# Tuning a nanobody against Legionella pneumophila RNA pyrophosphohydrolase

The surface this nanobody covers on its target, RNA pyrophosphohydrolase from Legionella pneumophila, centres on a stretch of beta strand and takes in nearby loops and parts of helices. Nothing here has been assayed: every structure and every effect on binding is a model's prediction.

The target sequence is: MVIDRAGYRLNVGIILVNDSDRVFWGRRSGHDAWQFPQGGLAPGETAMQAMYRELHEEVGLDKGDVEILGSTRRWLKYRLPKQYLRHGSEPLVIGQKQKWYLLKLVTSEQKVRLDLSDSPEFDSWRWVDFHEPEQQVIFFKRQVYIQALKELEPLLKKERRTPYGLKRKRGNQRA

The starting nanobody sequence is: DVQLVESGGGLVQPGGSLRLSCAASESILSNYAMAWYRQGPGEQRELVAVIMLGDRTKYADSVKGRFTISRDNAKNMVYLLMSNLRPEDTAVYYCNRYRLDPWGQGTQVTVSS

Structure prediction before any mutation:
Amino acid sequence: MVIDRAGYRLNVGIILVNDSDRVFWGRRSGHDAWQFPQGGLAPGETAMQAMYRELHEEVGLDKGDVEILGSTRRWLKYRLPKQYLRHGSEPLVIGQKQKWYLLKLVTSEQKVRLDLSDSPEFDSWRWVDFHEPEQQVIFFKRQVYIQALKELEPLLKKERRTPYGLKRKRGNQRA
Amino acid sequence: DVQLVESGGGLVQPGGSLRLSCAASESILSNYAMAWYRQGPGEQRELVAVIMLGDRTKYADSVKGRFTISRDNAKNMVYLLMSNLRPEDTAVYYCNRYRLDPWGQGTQVTVSS
Repeated sequence: MVIDRAGYRLNVGIILVNDSDRVFWGRRSGHDAWQFPQGGLAPGETAMQAMYRELHEEVGLDKGDVEILGSTRRWLKYRLPKQYLRHGSEPLVIGQKQKWYLLKLVTSEQKVRLDLSDSPEFDSWRWVDFHEPEQQVIFFKRQVYIQALKELEPLLKKERRTPYGLKRKRGNQRA
Repeated sequence: DVQLVESGGGLVQPGGSLRLSCAASESILSNYAMAWYRQGPGEQRELVAVIMLGDRTKYADSVKGRFTISRDNAKNMVYLLMSNLRPEDTAVYYCNRYRLDPWGQGTQVTVSS
């Protein structure tokens, strides 16, 4: 766990869209609470490395299953309410700061696996409208979600078709 | 808003080479996949090349093996190295973040014998 001097845990979030520009929305195991996939950076990890690790651990997808359309330019922060603080932790975590990645699924959604970890983050998932998570997520994450979705939404524009006789192929999607 | 300025176009003989440059006004390349597009005479704008976050590249079939997209994040520059140019490569070339419509002036490439 990497924590900055101000007590914010460094974290990544994943906004995964399908061909209809709907987003992956996961139900936390054992809770009636929904969120995007997210997780903290390990020491020495880049944000992109952490994102791919979380994608695999929480969603069961690999680098070749997605395209990275973009990421937020700055860390987006939220503070934990007092009742969520873990007193006695060293260092004390007062909130999270997050980089958000917009990923497009380029393989079958049937490849989604929630069961690759012994302690799955999610027990169910669905596609929802791109902005719906803003109204569903726990209140103290809401502004971060609004900011991330707003910044990344312009990247959802579909590719233009080529004229007759010139065809755009999808390039290699796997790394 | 980020400004993107294309340069490096010109008149070249078939078989020749050019390197196009795209200068970003801000440090954005670590956050976005970047693309080159082109629009030939009487044609719709088409995707030519993409460089993804993580540096995976994609190319239109018509340019694969002849064009190379690259970037220098420290200089905020995206490049398109064009080799073995053909008359059908004649177009205005544009750079933008991948999946965004370009709206700059572009840079003209003319391949003529």

Residues are numbered sequentially along each chain, not by an antibody scheme. Every swap falls in the binder's recognition loops, CDR1, CDR2 and CDR3. Each round starts from the working design, meaning the best so far, and is judged against it.

1. The swaps G54L/R56Y replace a flexible glycine and a charged arginine in CDR2. The starting binder has no reliable placement on the target, so neither has known partners. Does the pair make the binder bind better? No, it is predicted to bind worse. The variant cannot be placed either, so no contacts explain the drop, and the starting sequence remains the working design.

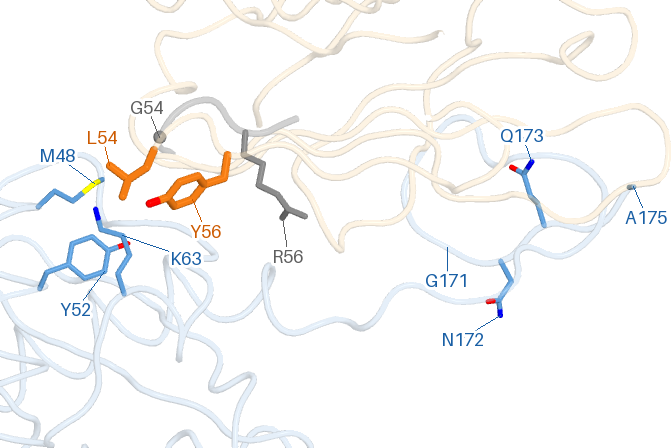
G54L/R56Y near target Met48, Tyr52 and Lys63, with old side chains in gray, new ones in orange and target residues in blue. Each close-up shows one of several predicted models, with close polar atoms joined by dashes; the text counts only contacts that most of the models share.

2. D101E lengthens an acidic CDR3 side chain that also has no assignable contacts. Is the interaction likely to be reinforced? No, it is predicted to be left much as it is, and the swap is dropped. The binding position stays uncertain; keeping the same charge may simply change too little.

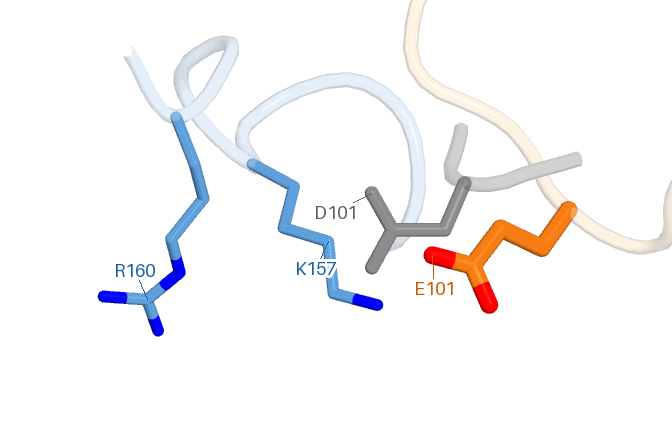
D101E with target Lys157 and Arg160.

3. R99N trades a long, positive CDR3 arginine, again without known partners, for a short, neutral amide. Is binding impaired? Not at all; predicted binding is enhanced, and R99N joins the working design. The binder now has a credible position, with its Asn99 hydrogen-bonding to the backbone of target Leu155 and Lys157 and resting against that lysine. An amide suits exposed backbone, and removing a positive charge beside a lysine may also help.

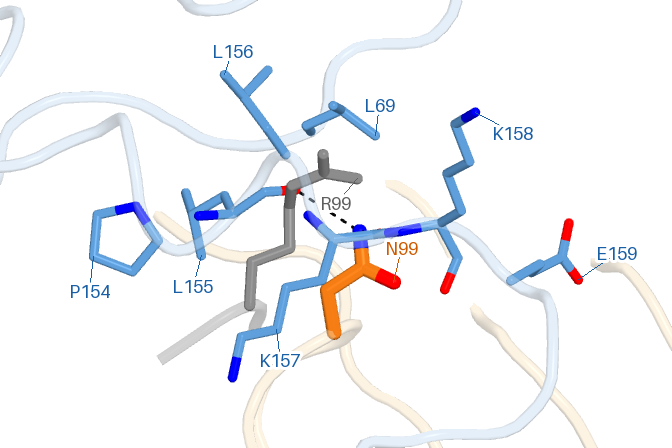
R99N with target Leu155, Leu156 and Lys157.

4. L100F puts an aromatic ring in CDR3, where binder Leu100 lies against target Pro154 and Leu155. Does it make the binder bind better? No, modelled binding is far worse, and leucine stays. The variant has no dependable placement. Both side chains are hydrophobic, so the ring's size or rigidity is the likelier problem.

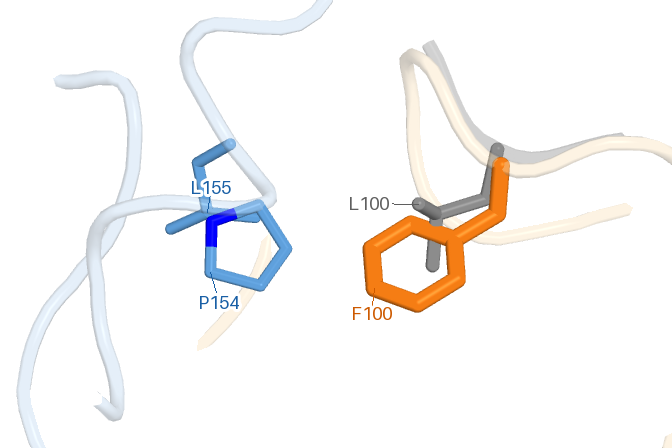
L100F with target Pro154 and Leu155.

5. N31D/N99D turns two amides into acids. In CDR1, binder Asn31 hydrogen-bonds with target Ser71, both backbone to backbone and through its side chain, bonds to the backbone of target Thr72, and leans on target Arg73. Binder Asn99 holds the target backbone at Leu155 and Lys157. Is the interaction likely to be reinforced? No, it is predicted to be badly undermined, and both asparagines stay. No convincing complex emerges. Aspartate's side chain cannot donate hydrogen bonds as an amide does, which could matter at either site.

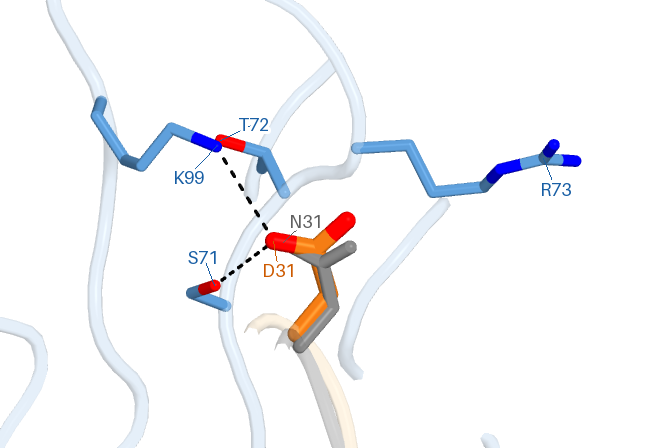
N31D with target Ser71, Thr72 and Arg73.

6. P102L alters the end of CDR3, where binder Pro102 touches target Tyr164 and hydrogen-bonds to it through its own backbone. Is binding impaired? Yes, severely in the prediction, so proline is kept. The binder's position becomes uncertain. Proline restricts the backbone, and leucine may let the loop stray from a useful shape.

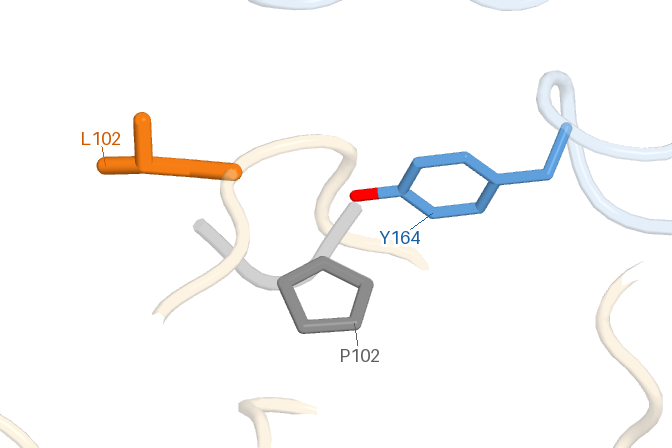
P102L laid onto the earlier design's pose, beside target Tyr164.

7. R56K/L100M makes two conservative changes. Binder Arg56 only grazes target Gly64 and Val66, while binder Leu100 sits against target Pro154 and Leu155. Does the pair make the binder bind better? Yes, predicted binding goes up, and both swaps are carried forward. Binder Lys56 forms a salt bridge with target Glu67, while binder Met100 just brushes the leucine's former partners. The binder also shifts, bringing its Ala33, Leu53 and Asn99 against target Leu69, Met48 and Leu156, respectively. The gain may come from the charge pair, the new seating or both, and neither swap can be credited alone.

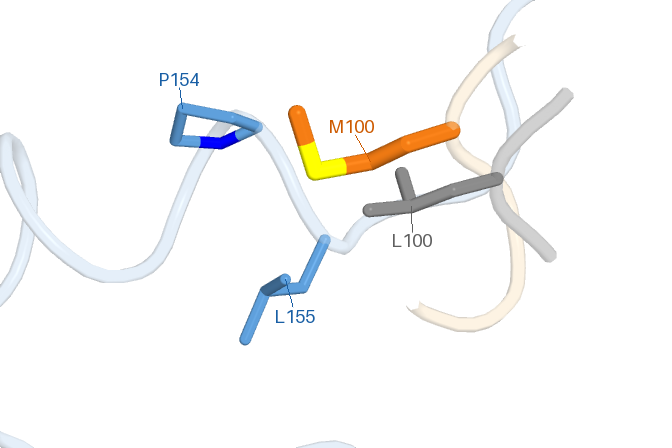
L100M with target Pro154 and Leu155.

8. N31K/L53I changes binder Asn31, which engages target Ser71 through Arg73, and binder Leu53 in CDR2, which nestles against target Met48, Ile68 and Gly70. Is the interaction likely to be reinforced? No, the model has it greatly undermined, and neither swap is kept. The variant lacks a trustworthy position. Lysine may be repelled by target Arg73, and isoleucine, branching nearer the backbone, may fit less well, but the effects cannot be separated.

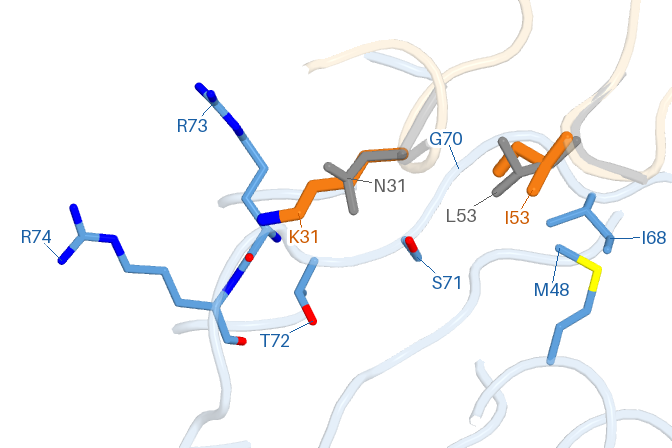
N31K/L53I laid onto the earlier design's pose, with target Met48, Ile68, Ser71 and Arg73.

9. N31S/N99R shortens binder Asn31 beside target Ser71 and restores arginine in place of binder Asn99, which now bonds to the backbone of target Leu155 and touches Leu156 and Lys157. Is binding impaired? Yes, predicted binding falls sharply, and the pair is discarded. No reliable complex remains. Designs with this arginine had none earlier either, which makes N99R a suspect, although this round does not isolate it.

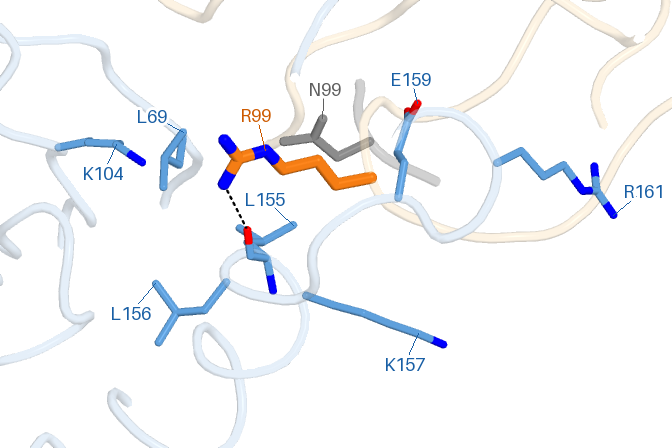
N99R with target Leu155, Leu156 and Lys157.

10. L53E places an acid where binder Leu53 meets target Met48, Ile68 and Gly70. Does it make the binder bind better? No, it is expected to bind far worse, and leucine stays. The model can no longer seat the binder with confidence. Burying a charge against nonpolar neighbours probably costs it its contact with water and offers little in return.

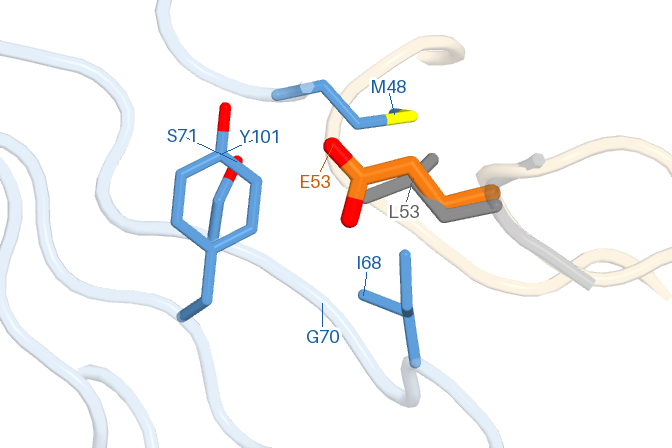
L53E laid onto the earlier design's pose, with target Met48, Ile68 and Gly70.

11. L53Y/K56W brings large aromatics into CDR2, replacing binder Leu53 on that nonpolar patch and binder Lys56, which pairs with target Glu67. Is the interaction likely to be reinforced? No, it is computed to be much weaker, and both swaps are dropped. The placement is unresolved. Tyrosine may crowd the patch, and tryptophan cannot form the salt bridge; either could contribute.

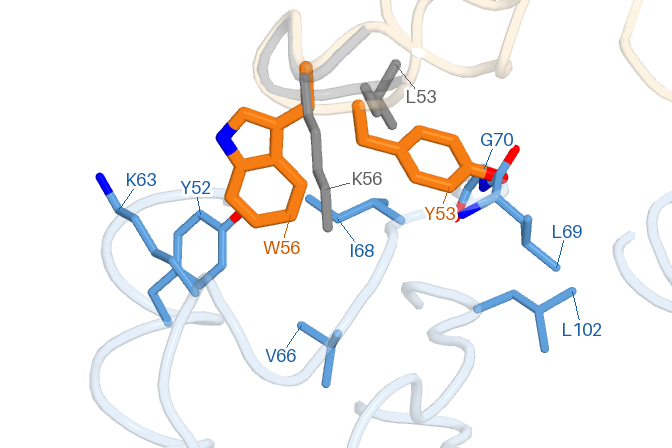
L53Y/K56W laid onto the earlier design's pose, with target Tyr52, Lys63, Val66 and Ile68.

12. D101Q removes the charge from binder Asp101, which has no lasting contact with the target. Is binding impaired? Yes, it is predicted to be impaired, so aspartate stays. Glutamine finds no steady partner either, but the binder shifts, and its Ala33, Leu53 and Asn99 lose their packing with target Leu69, Met48 and Leu156. The acid may act indirectly by supporting the shape of CDR3, which would fit glutamate being tolerated earlier.

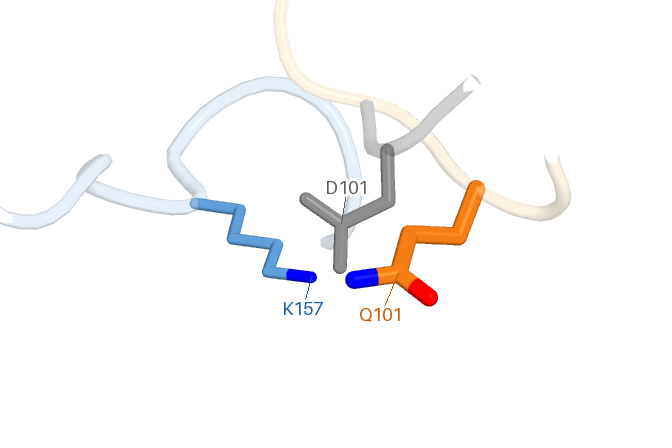
D101Q near target Lys157, with the old binder laid onto the new pose.

13. K58T shortens binder Lys58 in CDR2, which lies along target Glu67 and forms a salt bridge with it. Does this make the binder bind better? No, predicted binding drops steeply, and lysine is retained. The variant has no clear binding position. Threonine offers neither the reach nor the charge, suggesting that this pairing is an important anchor.

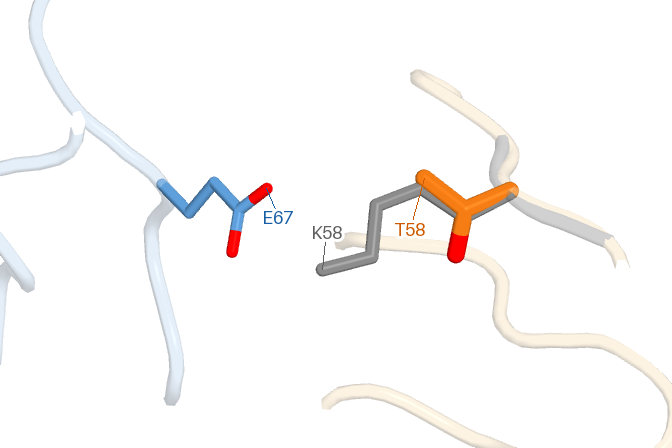
K58T laid onto the earlier design's pose, beside target Glu67.

14. Y32G/P102D removes the ring of binder Tyr32 in CDR1, which rests on target Arg73 and Leu155, and replaces binder Pro102, now without a steady target contact. Is the interaction likely to be reinforced? No, it is predicted to be severely undermined, and the pair is set aside. No dependable arrangement is found. Lost aromatic packing and looser loops are both plausible causes.

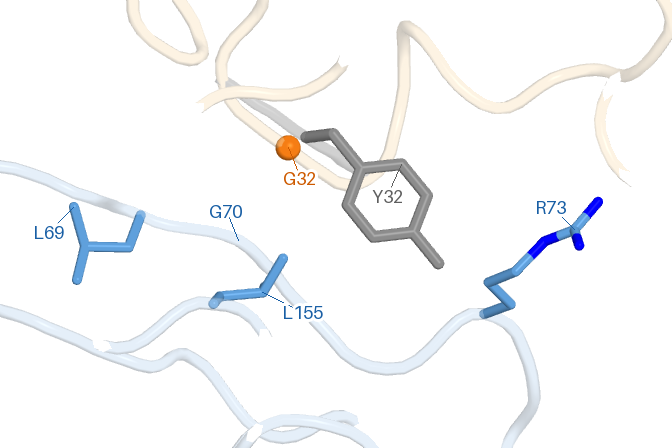
Y32G laid onto the earlier design's pose, with target Arg73 and Leu155.

15. M52F puts a rigid ring in place of binder Met52, a flexible CDR2 residue that touches target Glu67. Is binding impaired? Not at all; modelled binding is greatly enhanced, and M52F enters the working design. Binder Phe52 keeps the contact with target Glu67 and also reaches target Leu69, while the backbone of binder Ser27 gains a hydrogen bond to target Arg73. The ring probably covers the strand's nonpolar surface more fully than methionine does.

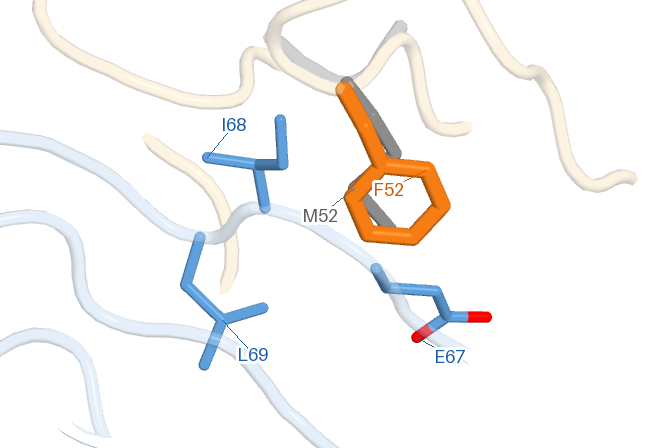
M52F with target Glu67, Ile68 and Leu69.

16. N31S/Y98E shortens binder Asn31, still engaged with target Ser71 through Arg73, and substitutes an acid for binder Tyr98, a CDR3 residue lying on target Leu69. Does the pair make the binder bind better? No, it is predicted to bind far worse, and neither swap is adopted. The binder loses its defined position. A charge is probably a poor replacement for a ring against leucine, though this round alone cannot divide the blame.

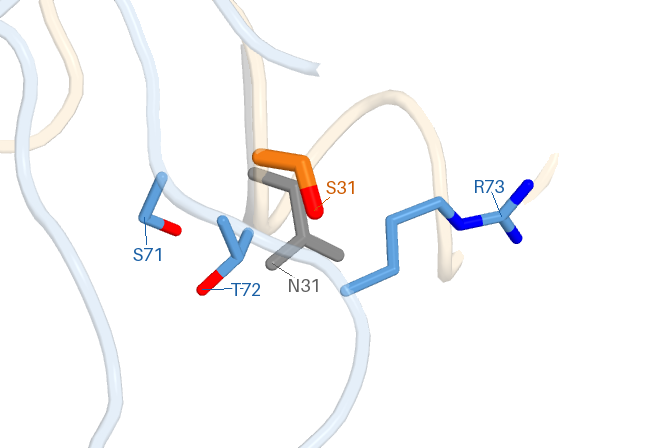
N31S laid onto the earlier design's pose, with target Ser71, Thr72 and Arg73.

17. N99I puts a branched hydrocarbon where binder Asn99 bonds to the backbone of target Leu155 and touches target Leu156 and Lys157. Is the interaction likely to be reinforced? No, it is expected to be strongly undermined, and asparagine stays. Binder Ile99 touches target Leu155, but the hydrogen bond and the other contacts disappear. The site appears to favor a compact, neutral, polar group, consistent with the poor showing of variants carrying arginine or aspartate here.

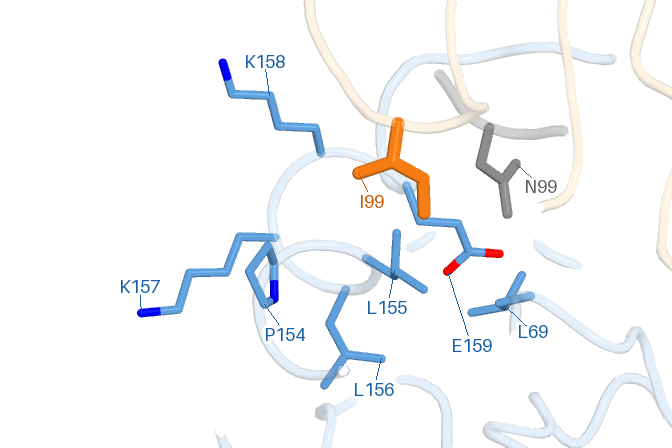
N99I with target Leu155, Leu156 and Lys157.

18. N31S alone changes binder Asn31, with its hydrogen bonds to target Ser71 and Thr72 and its contact with target Arg73. Is binding impaired? No, predicted binding is about preserved, though without a gain the working design keeps asparagine. Binder Ser31 retains only the backbone-to-backbone bond with target Ser71, so the amide's contacts seem dispensable. This points to Y98E as the main liability in round 16 and, less directly, to N99R in round 9.

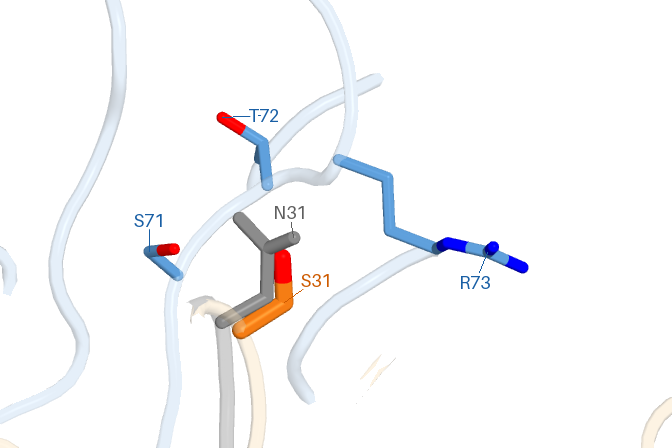
N31S with target Ser71, Thr72 and Arg73.

The best design overall carries M52F/R56K/R99N/L100M. It has a confidently modelled interface and is predicted to bind far better than the starting nanobody.

Its sequence is: DVQLVESGGGLVQPGGSLRLSCAASESILSNYAMAWYRQGPGEQRELVAVIFLGDKTKYADSVKGRFTISRDNAKNMVYLLMSNLRPEDTAVYYCNRYNMDPWGQGTQVTVSS

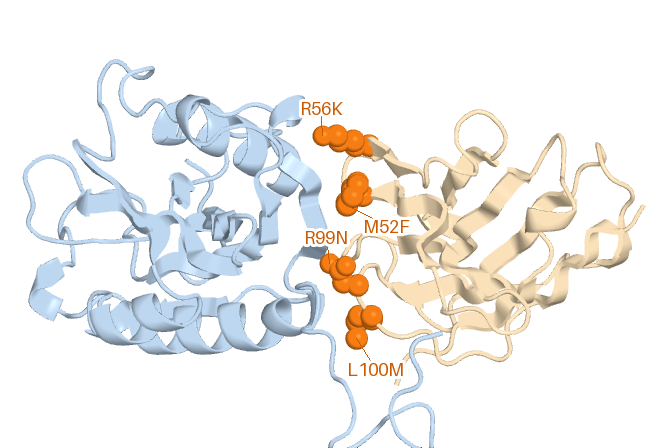
The whole final complex, with the target in pale blue, the binder in pale orange and side chains that differ from the start as orange spheres.

The predictions favor a binder that follows the target's strand with backbone hydrogen bonds, joining binder Leu53, Ala33 and Asn31 to target Ile68, Leu69 and Ser71, respectively. Around these they favor well-fitted nonpolar side chains: binder Phe52 and Tyr98 over target Leu69, and binder Leu53 against target Met48, Ile68 and Gly70. Binder Tyr32 spans target Arg73 and Leu155.

Polar contacts complete the modelled interface. Binder position 58 wants a long, positive side chain for target Glu67, and position 99 a small, neutral amide for the backbone of target Leu155, while binder Glu26 pairs with target Arg73. Binder Lys56 and Met100 help as a pair, although neither is among the final design's main contacts, and binder position 31 accepts serine as well as asparagine.

The predictions argue against an acid at binder position 53 and probably 98, threonine at 58, arginine or isoleucine at 99, and phenylalanine at 100. They also favor keeping the binder's acid at 101 and proline at 102, since residues with no steady target contact may still shape the loop that reaches it.